A minibinder against an alpha-E domain-containing protein

A cysteine in a surface loop, just ahead of a helix that opens with two leucines, is the landmark of this site on an alpha-E domain-containing protein from Phascolarctobacterium. Nearby, another helix presents a row of aspartates. The structures and outcomes here are all computational: a prediction, not an assay, decides each verdict.

Target sequence: MGIISLEKSNHLYWLGRYSERAFTTIRTFMDAYDTMLDQDPNAYKHICEKLHIPDVYGSKEVFIVNYLFDETDPNSIYRNLSRACDNASVMRDMISSTALGYVQLALDVMEDAKKETFCLLHLQQVLDDLYAFWGCIDDYVESSACRNIMKTGRYIERLDLYIRLDYDKKAMELAYERMAYRLQRSRAAYNEDNFKIVSDAINDKKGGNLSFILPNLNNIFKD

Starting binder, 65 residues: MLDEKLEKNAKELLKLLKKYASKQLARSFERKFEKAKENGDQKLGEDIYESYYPYVMKKKKEKEN

The binder's second helix lays Leu25, Ser28 and Lys32 along the target's Cys119 to Gln124 stretch, while its Gln24, Arg27 and Arg31 face the aspartates. From its third helix, Tyr52 and Tyr55 rest against target Leu121, and Tyr55 and Lys59 reach target Asp128. Each trial makes substitutions in the parent, the best design so far.

Trial 1. What L44A with I48L produces is essentially unaltered predicted binding. Both positions lie in the binder's third helix, and neither holds a steady contact with the target before or after. Binder Lys32 gains a hydrogen bond to the backbone of target Phe118, to no evident benefit. The parent stays.

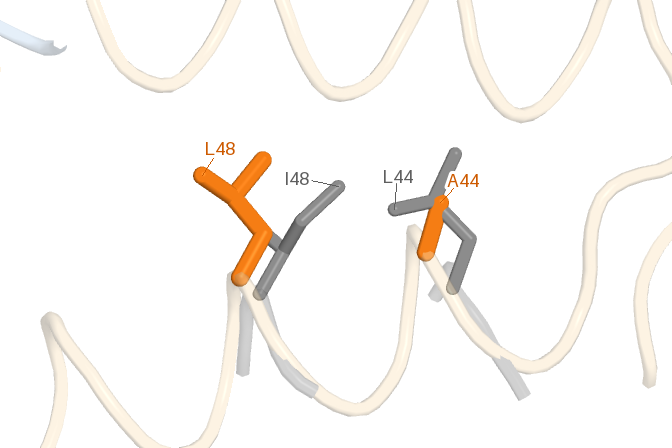
L44A and I48L, with old side chains gray and new ones orange; target residues, blue in close-ups, are too distant to appear here. Each close-up shows one of several predicted models, with close polar atoms joined by dashes; only those that persist from model to model count as bonds in the text.

Trial 2. According to the prediction, the S28D variant binds far better than the parent. Serine in the second helix simply rests against target Leu120; aspartate keeps that contact and hydrogen-bonds to the same residue's backbone. Leu120 begins a helix, where exposed amide groups plausibly welcome a negative charge. Binder Lys32 also gains a hydrogen bond to target Tyr33, and binder Tyr52 to the backbone of target Leu121. S28D is carried forward.

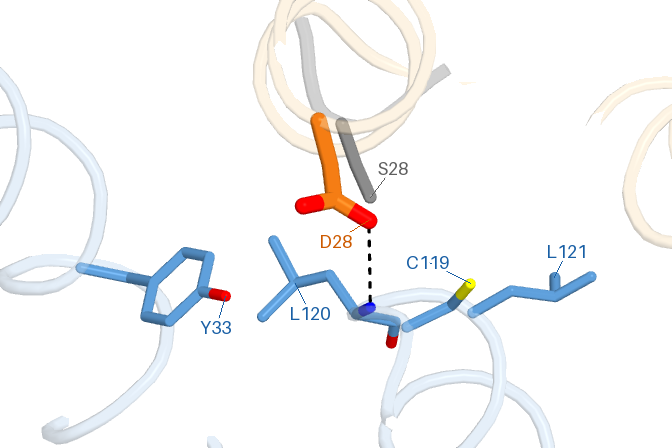
S28D beside target Tyr33, Cys119, Leu120 and Leu121.

Trial 3. It seems that D28V with S51H, placed in the parent, is very unfavorable to predicted binding. The variant cannot be positioned reliably on the target. Valine has no way to make Asp28's hydrogen bond, a likely cause, but histidine also adds bulk where the third helix's Ser51 grazes target Leu121. Neither is kept.

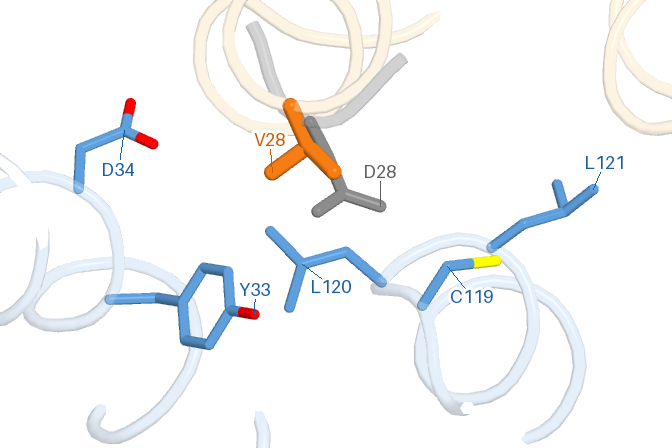
D28V with target Tyr33, Asp34, Cys119, Leu120 and Leu121.

Trial 4. As for Q24R with L25P, the binder ends up binding far worse in the model, with no trustworthy placement. In the parent's second helix, Gln24 hydrogen-bonds to target Asp31 and the Met30 backbone, while Leu25 nestles against target Leu120, Leu121 and Gln124. Proline removes much of that greasy surface and tends to break helices, though arginine may share the blame. The parent stands.

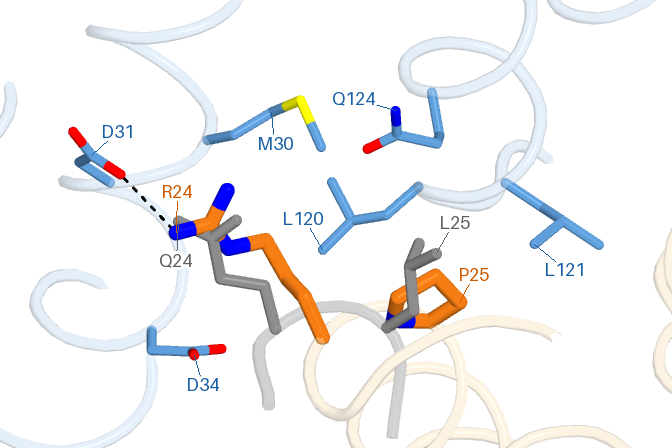
Q24R and L25P near target Met30, Asp31, Leu120, Leu121 and Gln124.

Trial 5. Provided Q24E and S51G are present, the binder's hold is expected to loosen greatly. No dependable complex emerges, so the reasons are inferred. Glutamate lacks the amide hydrogens that Gln24 can donate to target Met30 and Asp31, and glycine at 51 may destabilize the third helix. Both are dropped.

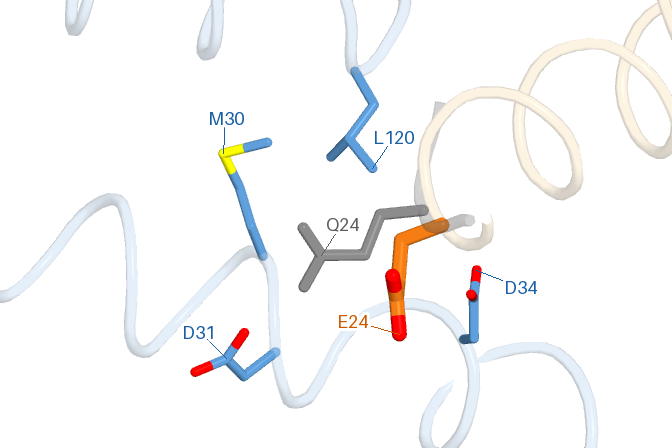
Q24E, laid onto the parent's pose, with target Met30, Asp31, Asp34 and Leu120.

Trial 6. Note on Q24E with K32N: predicted binding goes down sharply. Here the model shows Glu24 close to target Asp31, setting like charges together where a hydrogen bond had been. In the same helix, the shorter Asn32 loses Lys32's bond to target Tyr33 and only brushes Cys119. Binder Tyr52 also loses its backbone bond to target Leu121. Repulsion fits both glutamate variants, though neither isolates it. The parent is unchanged.

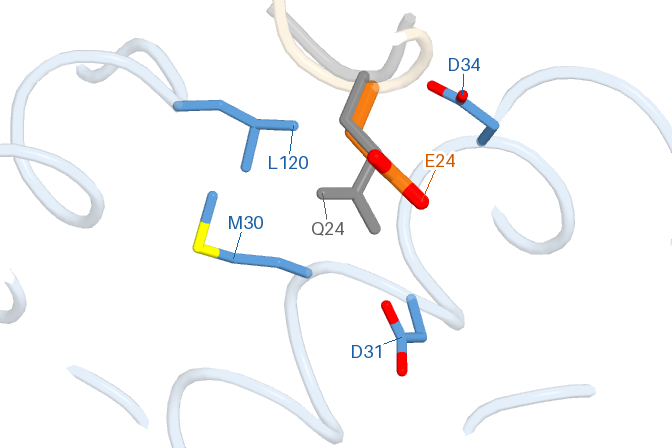
Q24E among target Met30, Asp31, Asp34 and Leu120.

Trial 7. What L44F with K61D produces is tighter predicted binding. In the third helix, Leu44 hardly reaches target Thr117, whereas the larger phenylalanine ring settles against it. Position 61, further along, has no lasting target contact as either residue. The ring is the likelier contributor, although the pair is not separated. Binder Lys32 loses its bond to target Tyr33, yet both substitutions join the parent.

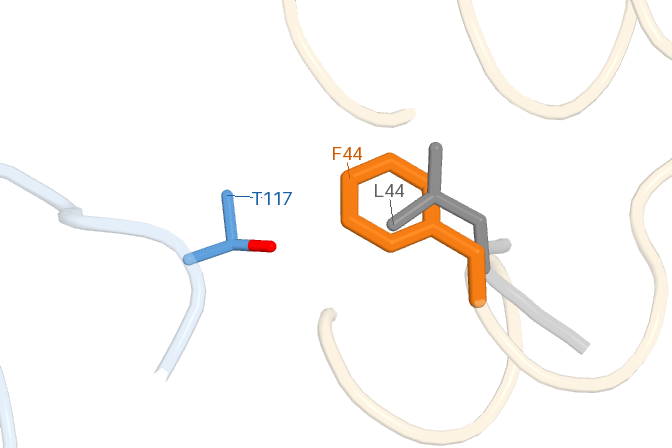
L44F next to target Thr117.

Trial 8. According to the prediction, the variant with D47K and P54K binds better than the parent. Asp47 makes no steady contact, but lysine there forms a salt bridge with Glu116 in the target's loop. Position 54 stays off the target, though removing proline may steady the third helix. Binder Asp28 and Ile48 also come to lie against target Cys119. Either substitution could matter, and both are carried forward.

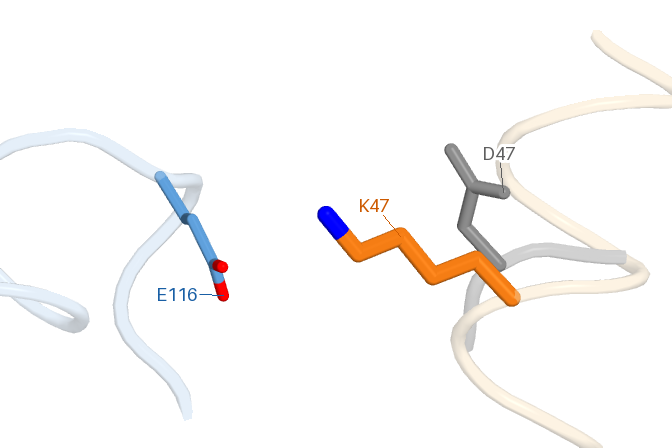
D47K and target Glu116.

Trial 9. It seems that D28S with K47Y is unfavorable to predicted binding. Ser28 retains the hydrogen bond to the target's Leu120 backbone but leaves Cys119, and Tyr47 trades the salt bridge with target Glu116 for a hydrogen bond. Binder Ile48 loses target Cys119 and binder Tyr52 its backbone bond, while Lys32 gains one to target Phe118. Neutral hydrogen bonds appear to be poorer replacements for the charged ones. The parent remains.

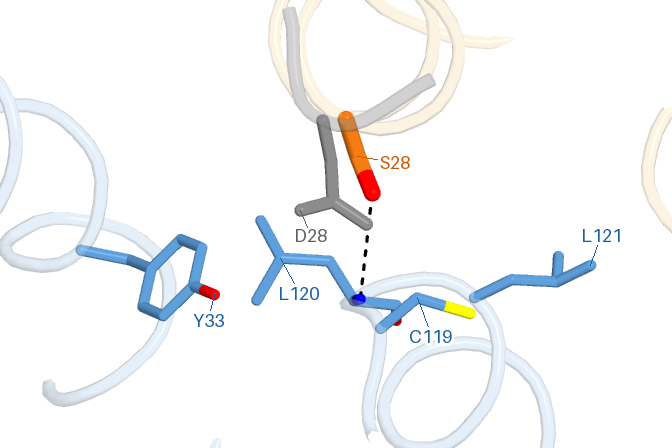
D28S with target Tyr33, Cys119, Leu120 and Leu121.

Trial 10. As for R31T, the binder ends up binding worse in the prediction. Arg31 extends from the second helix to form salt bridges with target Asp34 and Asp38, and it leans on Leu37. Short, neutral threonine keeps none of this. As a lone substitution, it ties the loss to this position, probably through both reach and charge. Arginine stays.

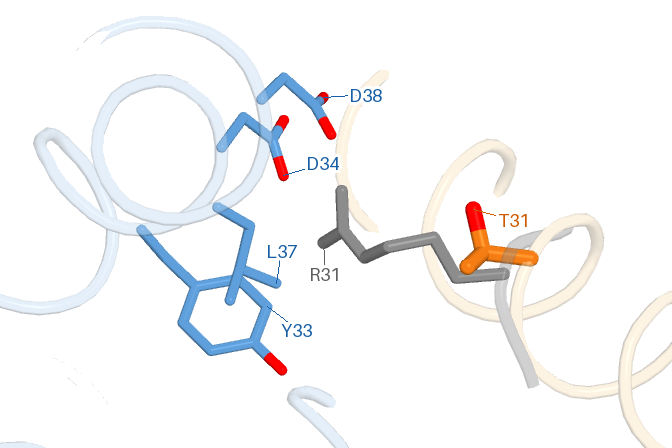
R31T facing target Tyr33, Asp34, Leu37 and Asp38.

Trial 11. Provided Q24M and D28L are present, the binder's modelled hold loosens drastically, and its placement becomes uncertain. Both substitutions put hydrophobic side chains where polar ones bond to the target, at Met30 and Asp31 for position 24 and Leu120 for position 28. Greasy surface apparently cannot replace those bonds. Neither is retained.

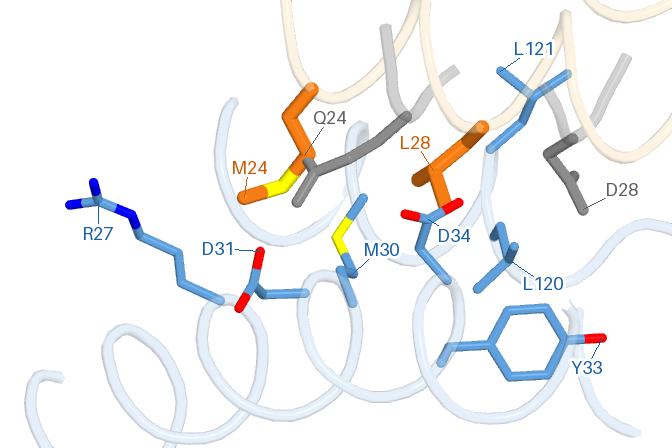
Q24M and D28L near target Met30, Asp31, Tyr33, Leu120 and Leu121.

Trial 12. Note on L25I with D28N: predicted binding drops steeply, leaving no credible arrangement to inspect. Both changes look conservative. Asparagine, however, removes the charge beside the target's Leu120 backbone, and isoleucine branches closer to the main chain, which may spoil Leu25's fit against target Leu120 and Gln124. Their shares are unknown, and the parent stands.

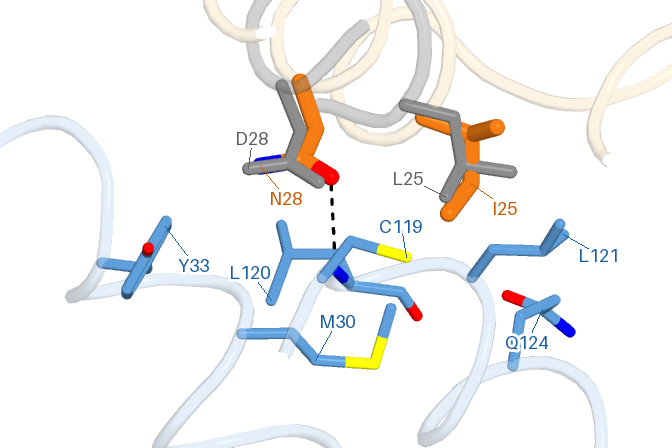
L25I and D28N with target Tyr33, Cys119, Leu120, Leu121 and Gln124.

Trial 13. What K23R with R31Y produces is much weaker predicted binding. Position 23 in the second helix, previously unengaged, gains a salt bridge to target Asp34. Tyr31, though, gives up the bridges to Asp34 and Asp38 and only skims target Leu37. Binder Asp28 gains a hydrogen bond to target Tyr33, while binder Gln24 loses its bond to the Met30 backbone. The new contacts apparently fail to compensate, and the variant is discarded.

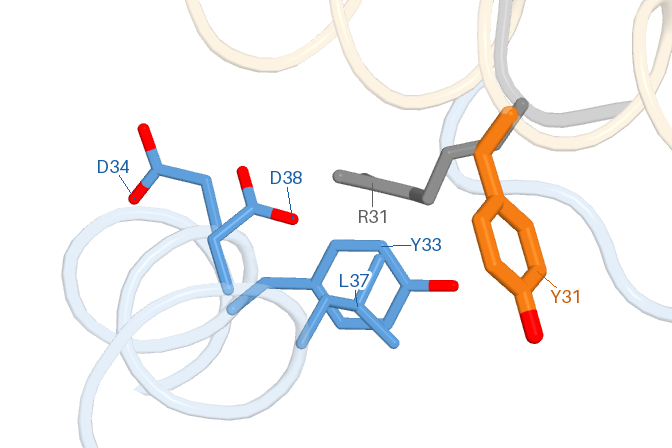
R31Y opposite target Tyr33, Asp34, Leu37 and Asp38.

Trial 14. According to the prediction, the variant with D28L and Y55F binds far worse than the parent, and no convincing docking is found. Phenylalanine keeps the ring that Tyr55 lays against target Leu121 and Gln124, shedding only a hydroxyl. Suspicion therefore falls mainly on leucine, which cannot hydrogen-bond to the target's Leu120 backbone, although it is not tested alone. The parent is kept.

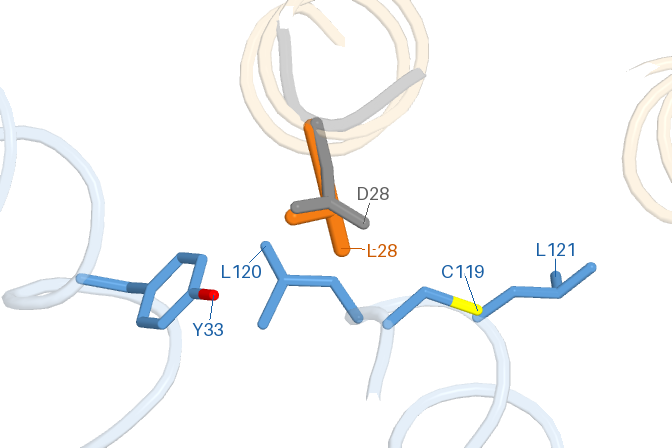
D28L, superimposed on the parent's pose, with target Tyr33, Cys119, Leu120 and Leu121.

Trial 15. It seems that D28H with I48F is strongly unfavorable to predicted binding. His28 preserves aspartate's contacts, backbone bond included, and adds target Tyr33; Phe48 still meets target Cys119. Yet binder Lys32 leaves Cys119, and binder Lys47 loses its bridge to target Glu116. The rings may crowd the loop, and the missing negative charge may matter, but the contacts explain so large a loss only partly. Both are dropped.

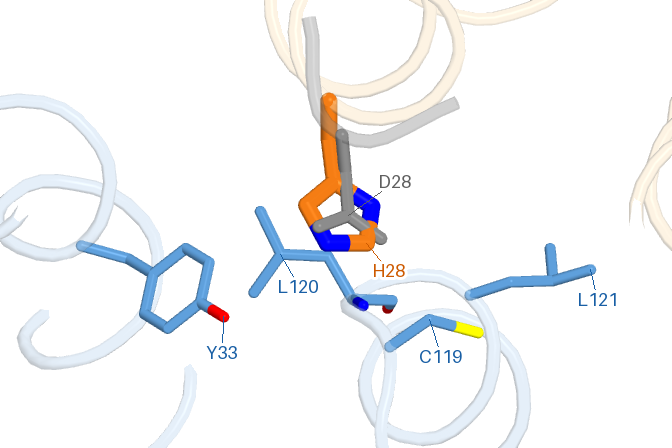
D28H beside target Tyr33, Cys119, Leu120 and Leu121.

Trial 16. As for Q24I with R31I, the binder ends up binding far worse in the model. Ile24 merely brushes target Met30, Asp31 and Leu120, and Ile31 scarcely reaches target Asp34. The polar bonds at both positions vanish, and a new salt bridge from binder Arg27 to target Asp34 does not rescue the variant. Hydrocarbon seems a poor partner for this acidic helix, and the parent stays.

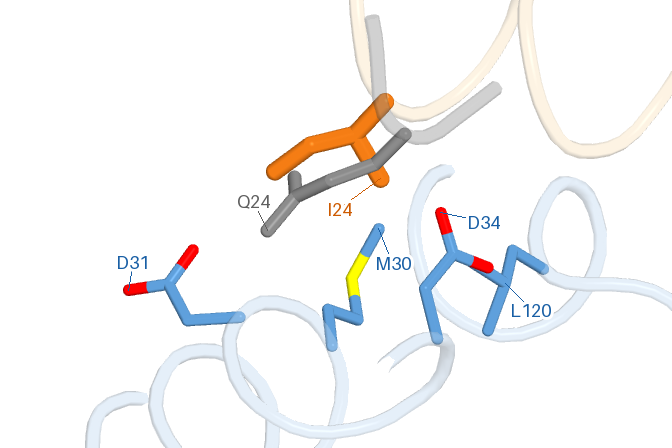
Q24I with target Met30, Asp31, Asp34 and Leu120.

The best design overall comes from trial 8 and carries S28D, L44F, D47K, P54K and K61D. It is predicted to bind far better than the start, with a confidently modelled interface.

Final sequence: MLDEKLEKNAKELLKLLKKYASKQLARDFERKFEKAKENGDQKFGEKIYESYYKYVMKKKDEKEN

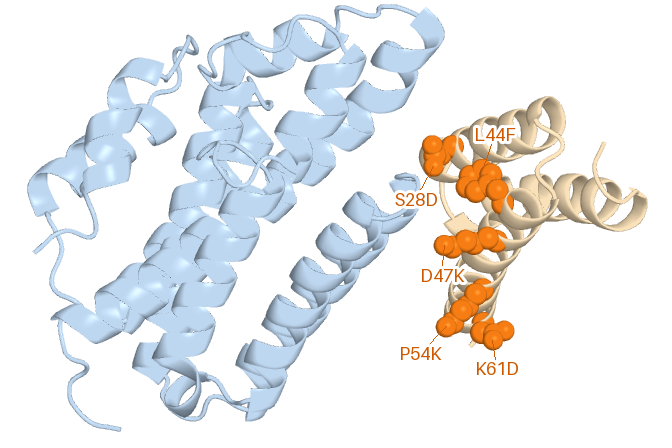
The final complex, with the target pale blue, the binder pale orange and side chains that differ from the start as orange spheres.

The predictions favor a binder that meets this target with well-placed charges around a hydrophobic patch. The clearest preferences are aspartate at binder position 28, against the target's Leu120 backbone, and arginine at 31, spanning target Asp34 and Asp38. From paired substitutions, they also favor glutamine at 24 for target Met30 and Asp31, phenylalanine at 44 for Thr117, and lysine at 47 for Glu116. Binder Leu25, Lys32, Ile48, Tyr52 and Tyr55 cover the target's Cys119 to Gln124 stretch, and binder Arg27 pairs with target Asp38, though their individual importance is untested.

The predictions argue against neutral or hydrophobic replacements at 28 and 31, an acid or a greasy side chain at 24, and proline at 25. They also caution against judging by added contacts alone, since a variant can gain a salt bridge or hydrogen bond and still fare much worse.